Biochemist: The target is an MmcQ/YjbR family DNA-binding protein from Alphaproteobacteria: MPKLSVKQAEQRLIKFALTYPEAVLDHPWGHDAAKVKGKMFATFGGEANPKGEFSLTVKLPISAEMALTLPWVEQTDYGLGKAGWVTARLKSGDDFDLETMKGWIDQSYRAVAPKTLVKSLDPGTVR

The starting binder is a nanobody, numbered sequentially along its chain: EVQLVESGGGLVQPGGSLRLSCTTSTSDSRILKMGWYRQAPGKQRELVASIDIYDRTYYADSMKGRFTISRDNARNTVFLEMNNLTTEDTAVYYCNAFVFDSEGNLYDYWGQGTQVTVSS

Backbone model:
């Protein structure tokens, strides 16, 4: 089996984000945005991506500095990097770690969602 | 919290023009981008045009050349000038604002919508 395409990886990460409590998908500005209680915790380029590209924007209060050492990660537009927001941009053929990106989505959800929803993840429930 | 008030909708003949306005009340949150969506009966809501805090604009392909988005100098009102309207432009038009709040979170606000009807 060939490695996942960037489009397949994006679709898997969207599906993963939507497994989180009260997560909903919205399509602001031509992107796919996973939201909880109206706040975005993972944004994907969706149909706005150039062909053969993948993007993911997440809030990483813990991992942002390390993530930014990667050549395909940058601070998010509008100066949002000060709040821990980063954007990963990958092209077809780039090597990426899907499990690391799932960990970023998890960190972002925990940073954005109400504390009660975050606590529902912790009492022994495997996701 | 951001509140959005749309105005300028109405009935117009094909080939006609309308100018929509959306005025925001500003709070401590920073508005990064504003724009317009529309929803026709039986269809999904679709992005029409947007403008961000750096004056970068976007237009859906079907609106290019016919619609112009702009904002006032105070950056609290955005305008959508719609020209050469057709019956396919009949929809409720919604203003949207993309906001960065004081807790470092991203979300958006929606207006109540304004009806545009293009009919001969």
């Amino acid at each position: 089996m060939p490695k996942l395409s960037v489009k397949q990886a994006e679709q898997r990460l969207i599906k993963f984000a939507l497994t989180y409590p009260e997560a909903v998908l919205d399509h602001p500005w031509g992107h796919d945005a996973a939201k909880v209680k109206g706040k975005m915790f993972a944004t994907f380029g969706g149909e706005a991506n150039p062909k053969g590209e993948f993007s993911l924007t997440v809030k990483l209060p813990i991992s942002a500095e390390m993530a930014l050492t990667l050549p395909w990660v940058e601070q998010t537009d509008y100066g949002l990097g000060k709040a821990g927001w980063v954007t990963a941009r990958l092209k077809s053929g780039d090597d990426f770690d899907l499990e690391t990106m799932k960990g970023w989505i998890d960190q972002s959800y925990r940073a954005v969602a109400p504390k009660t929803l975050v606590k529902s993840l912790d009492p022994g429930t495997v996701r | 919290e951001v509140q959005l008030v749309e105005s300028g909708g109405g009935l117009v003949q094909p080939g006609g023009s309308l100018r929509l306005s959306c005025t925001t009340s500003t709070s401590d949150s920073r508005i990064l981008k504003m724009g317009w969506y529309r929803q026709a009966p039986g269809k999904q809501r679709e992005l029409v045009a947007s403008i961000d805090i750096y004056d970068r604009t976007y237009y859906a392909d079907s609106m290019k050349g016919r619609f112009t988005i702009s904002r006032d100098n105070a950056r609290n009102t955005v305008f959508l000038e719609m020209n050469n309207l057709t019956t396919e432009d009949t929809a409720v038009y919604y203003c949207n604002a993309f906001v960065f709040d004081s807790e470092g979170n991203l979300y958006d606000y929606w207006g109540q919508g304004t009806q545009v009807t293009v009919s001969s």

Where do they meet?

Structural biologist: The binder's framework, CDR1 and CDR3 surround target Trp29, while CDR1 and CDR2 meet target Tyr78. CDR3 also covers the target's hydrophobic Met40, Leu80 and Trp85, near Lys39 and Lys59. All structures and binding effects here are computed, not measured.

Biochemist: Is binding preserved in the first trial, K33V/S50V/F98W?

Structural biologist: No, it's predicted to be reduced. Binder Lys33 and Phe98 lie against target Trp29, with Ser50 grazing it. The variant can't be placed reliably, and no single mutation can be blamed.

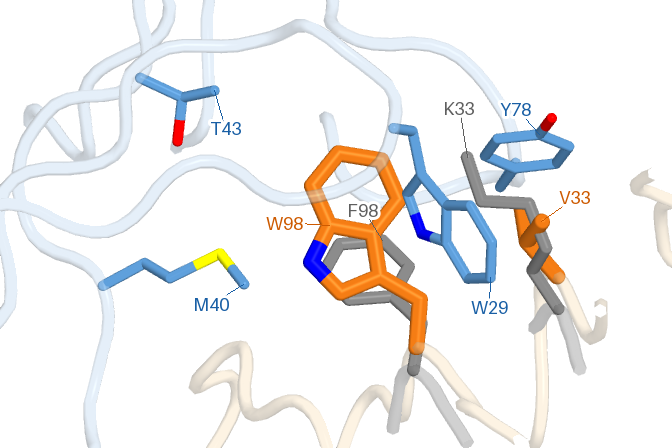
F98W and K33V near target Trp29 and Met40, with old side chains gray, new ones orange and target residues blue. Dashes in these pictures mark polar contacts in a single prediction; the text goes by what most predictions agree on, which may be fewer bonds.

Biochemist: Does Y54D/F98L/N105G push affinity up or down?

Structural biologist: Down, in the prediction. Binder Leu98 still reaches target Trp29 and Met40, but Asp54 only brushes target Tyr78, and Gly105 gives up asparagine's contacts with target Lys39 and Lys59. Those losses may add up.

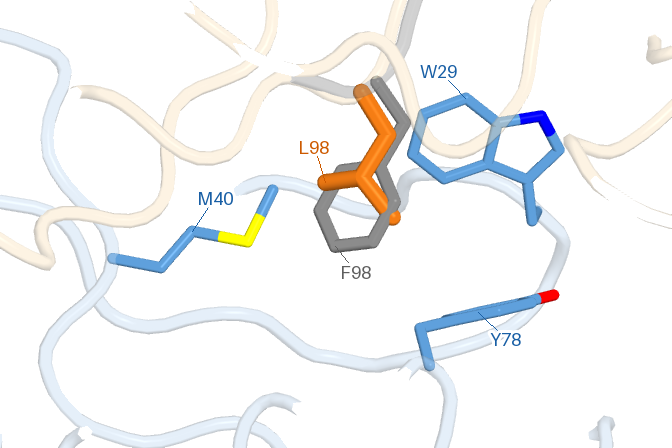
F98L beside target Trp29, Met40 and Tyr78.

Biochemist: Where does S50G/F98Y/D108R stand relative to the running best, still our starting design?

Structural biologist: Far behind in predicted binding, with no dependable placement. Binder Asp108 forms a salt bridge with target Lys35, which arginine might repel, though the changes beside target Trp29 could also matter.

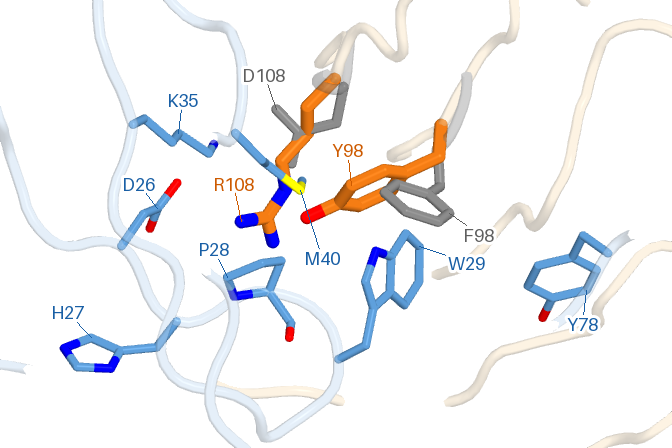
D108R and F98Y overlaid on the earlier pose, near target Trp29, Lys35 and Met40.

Biochemist: Does binding survive Y54V alone?

Structural biologist: It's predicted to weaken. Tyr54 in CDR2 rests against target Tyr78, and valine loses that contact. Like aspartate, it is probably too short to replace the ring.

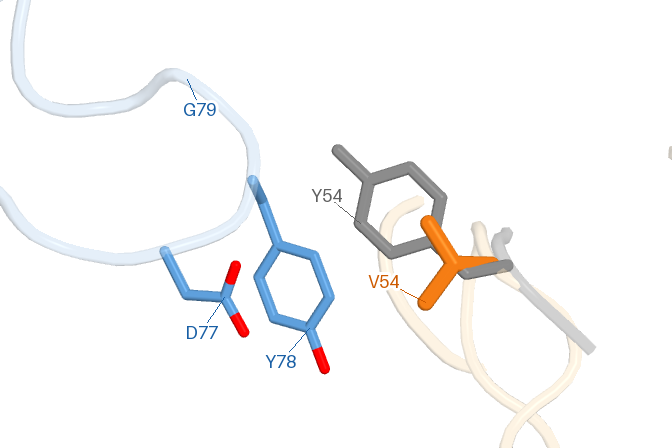
Y54V beside target Asp77, Tyr78 and Gly79.

Biochemist: Which way does K33L move affinity?

Structural biologist: Down, as modelled. Leucine in CDR1 lies against target Trp29 just as lysine does, so the contacts don't explain the drop.

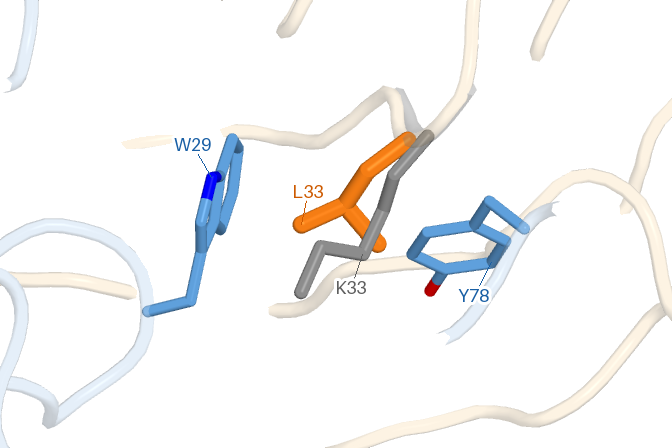
K33L beside target Trp29 and Tyr78.

Biochemist: How does K33R/S50P/Y54I compare?

Structural biologist: It's predicted to fall far behind, and its placement is uncertain. The mutations alter binder residues facing both target Trp29 and Tyr78, and proline may distort the CDR2 strand, but their effects can't be separated.

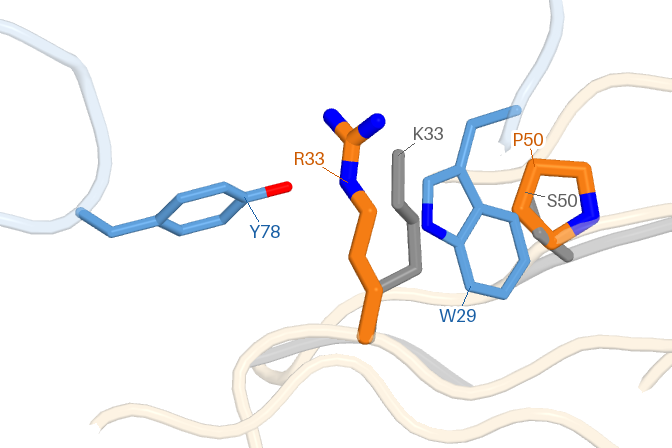
K33R and S50P overlaid on the earlier pose, near target Trp29 and Tyr78.

Biochemist: Is binding preserved with D108M?

Structural biologist: No, the prediction has it reduced, with no trustworthy arrangement. Binder Asp108 sits near the like-charged target Asp26, but its salt bridge to target Lys35, which methionine can't form, seems to matter more.

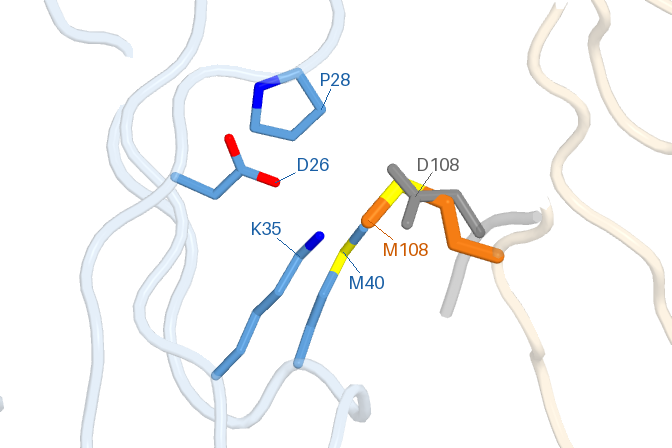
D108M overlaid on the earlier pose, near target Asp26, Lys35 and Met40.

Biochemist: Does G35R raise or lower affinity?

Structural biologist: It raises predicted affinity, giving a new running best. Binder Gly35 in CDR1 has no lasting contact, whereas arginine reaches target Glu47. That salt bridge plausibly outweighs binder Leu47 leaving target Trp29.

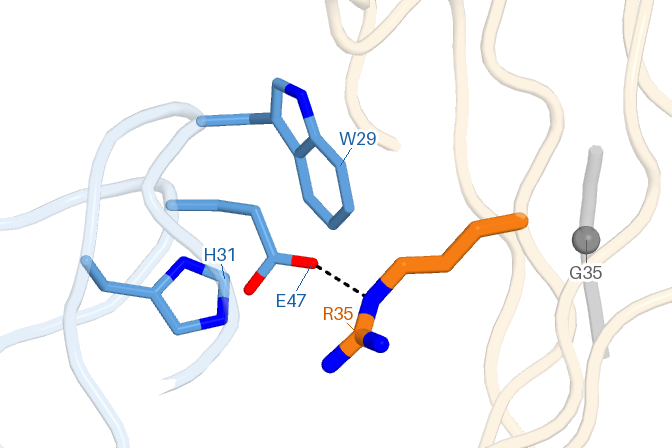
G35R near target Trp29, His31 and Glu47.

Biochemist: With Arg35 carried forward, where does L32F stand?

Structural biologist: Behind, by the prediction. Leu32 in CDR1 nestles against target Tyr78 and Leu80, but phenylalanine meets target Thr76 instead. The binder shifts, pulling its Asp52 off target Tyr78 and its Arg56 off target Asp77. The ring may be too bulky.

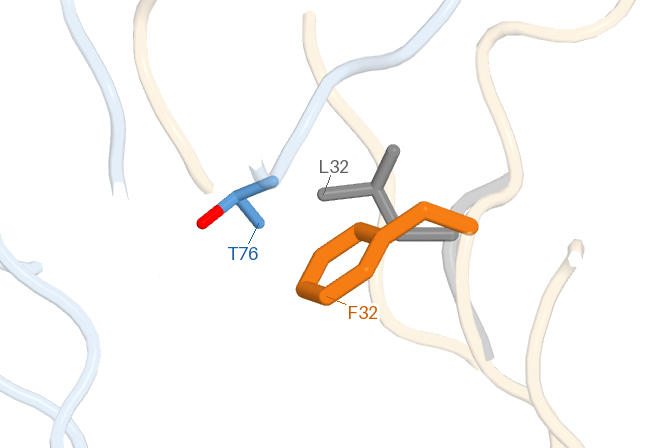
L32F beside target Thr76, with the old binder overlaid on the new pose.

Biochemist: Does binding hold up in S50K/I53S/L106H?

Structural biologist: No, predicted binding falls sharply, leaving the binder's position unresolved. Binder Ile53 touches target Tyr78, and Leu106 sits among target Met40, Leu80 and Trp85. Making them polar could be costly, though Lys50 may contribute.

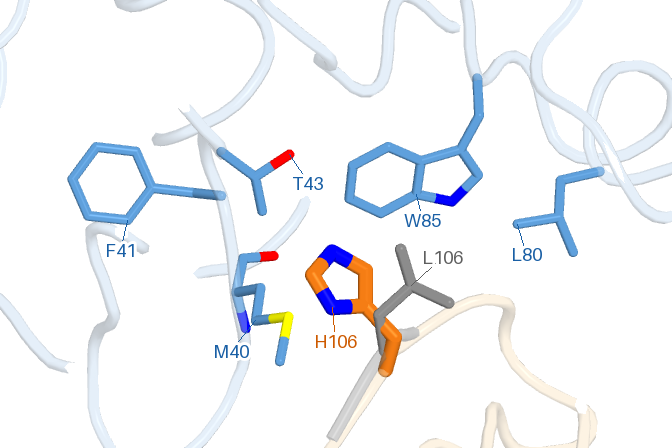
L106H overlaid on the earlier pose, near target Met40, Leu80 and Trp85.

Biochemist: Up or down for R35G/F100T/N105D?

Structural biologist: Neither, the prediction suggests, so Arg35 stays. Binder Gly35 forfeits the bridge to target Glu47, and Thr100 keeps target Leu80 but loses Ala83. Binder Asp105 forms salt bridges with target Lys39 and Lys59, perhaps compensating.

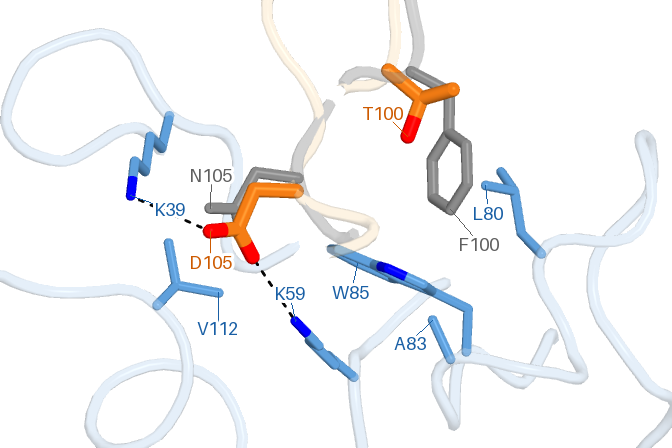
N105D and F100T near target Lys39, Lys59, Leu80 and Ala83.

Biochemist: Where does L32F/D52Q/D108F rank?

Structural biologist: Far behind in predicted binding, without a credible placement. L32F is already unfavorable alone. This variant also replaces binder Asp52, which hydrogen-bonds to target Tyr78, and Asp108, by now resting against target Met40.

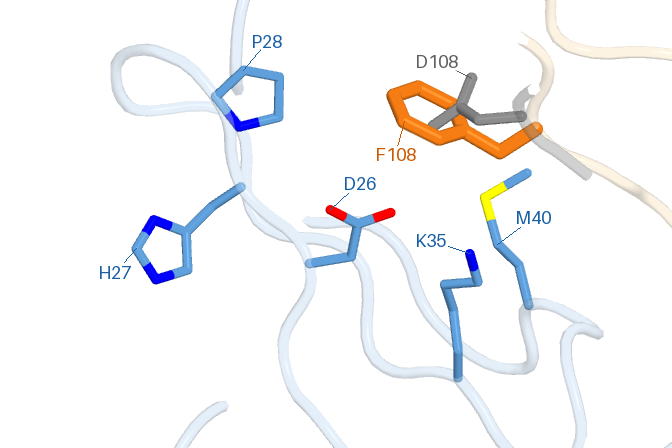
D108F near target Asp26, Lys35 and Met40.

Biochemist: Is binding preserved with Y107H?

Structural biologist: Yes, essentially, as modelled, and the running best stays. Histidine in CDR3 keeps tyrosine's contact with target Lys39 and drops the one with Gly38, which seems dispensable.

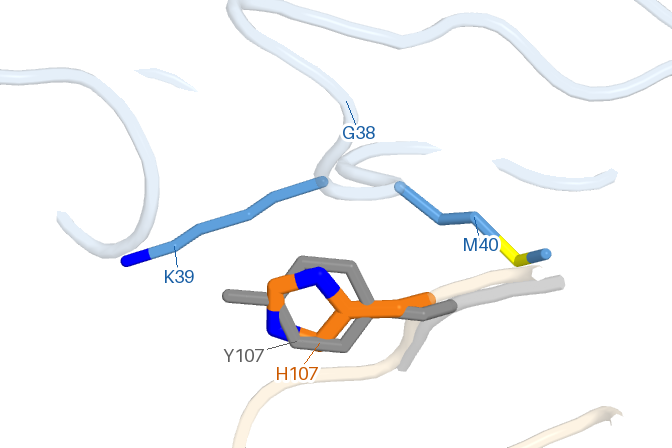
Y107H beside target Gly38, Lys39 and Met40.

Biochemist: Which direction does L106H take affinity by itself?

Structural biologist: Steeply down in the prediction, with no reliable fit. Binder Leu106 pairs its backbone with target Met40 and tucks its side chain against Met40, Leu80 and Trp85. A polar ring probably suits that greasy patch poorly, which could account for the earlier triple mutant too.

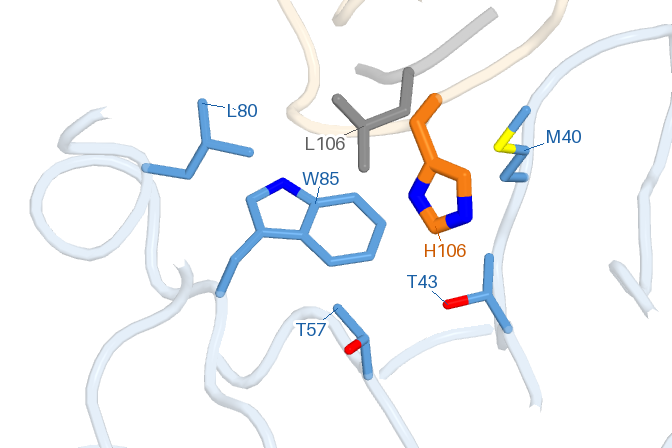
L106H overlaid on the earlier pose, among target Met40, Leu80 and Trp85.

Biochemist: Where does Y58V stand?

Structural biologist: Level in predicted binding, so it isn't kept. Valine in CDR2 touches target Glu47 as tyrosine does, and binder Ser50 gains a hydrogen bond to that glutamate. The ring appears unnecessary.

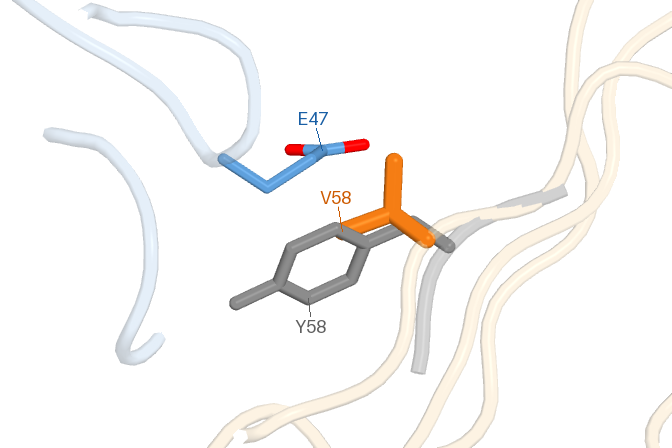
Y58V beside target Glu47.

Biochemist: Is binding preserved with Y107Q?

Structural biologist: Preserved and improved, in the prediction, making this the running best. Glutamine stays against target Lys39 and releases Gly38. Elsewhere, binder Arg35 meets target Trp29, Ser50 hydrogen-bonds to target Glu47, and Asn105 reaches target Val112. The flexible side chain may let its neighbors settle better.

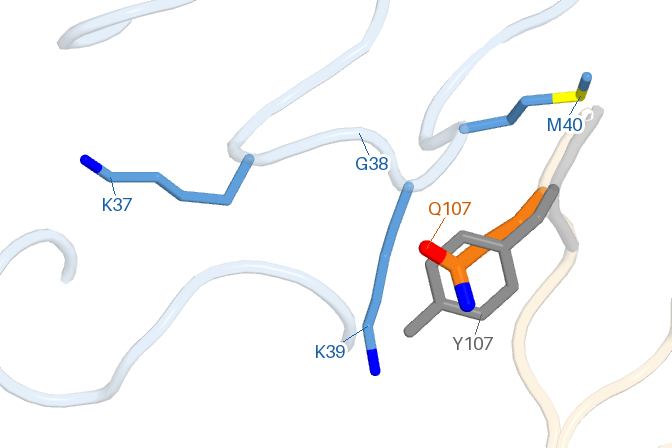
Y107Q beside target Gly38, Lys39 and Met40.

Biochemist: Does adding R35G/N96R/N105D push affinity up or down?

Structural biologist: Up, as computed, and all three are kept. Binder Asn96 has no persistent contact by this stage, whereas Arg96 forms a salt bridge with target Asp26 and lies along Pro28 and Trp29, despite the nearby positive charge of target Lys35. Binder Asp105 again pairs with target Lys39 and Lys59, while Gly35 only grazes target Trp29. Better charge matching is a plausible reason, but no trial isolates it.

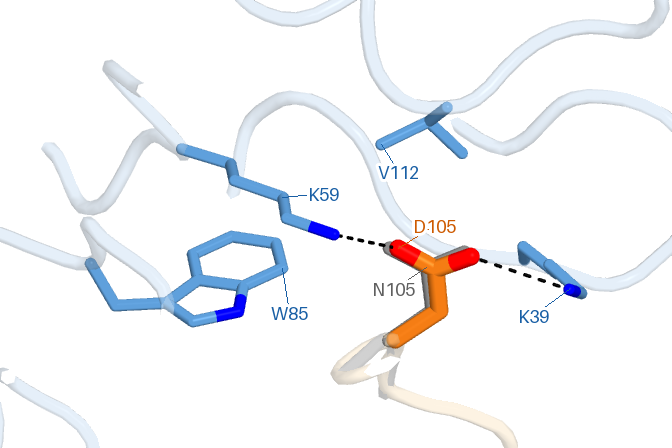
N105D near target Lys39, Lys59, Trp85 and Val112.

Biochemist: Which design is best overall?

Structural biologist: That last one, with a confidently modelled interface and far better predicted binding than the start. With Gly35 restored, it carries N96R/N105D/Y107Q, all in CDR3: EVQLVESGGGLVQPGGSLRLSCTTSTSDSRILKMGWYRQAPGKQRELVASIDIYDRTYYADSMKGRFTISRDNARNTVFLEMNNLTTEDTAVYYCRAFVFDSEGDLQDYWGQGTQVTVSS

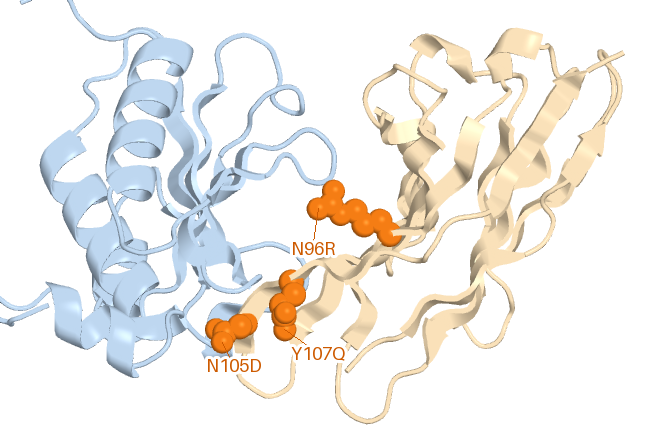
The final complex, with the target pale blue, the binder pale orange and side chains that differ from the start as orange spheres.

Biochemist: So what does this target want from a binder?

Structural biologist: The predictions favor close cover of its aromatic residues: binder Lys33, Tyr37 and Phe98 around target Trp29, and binder Leu32, Asp52, Ile53 and Tyr54 around target Tyr78. Binder Leu106 suits the hydrophobic patch at target Met40, Leu80 and Trp85.

Around those, they favor complementary charges: acidic binder residues at 101, 103 and 105 for target Lys39, with 105 also reaching Lys59, and binder Arg96 for target Asp26, though Arg96 and Asp105 improve predicted binding only as part of a combination. Binder position 107 does best with glutamine, 58 tolerates valine, and arginine at 35 helps in the starting design but isn't required.

They argue against histidine at binder position 106, phenylalanine at 32, leucine at 33, a short side chain at 54, and replacing Asp108.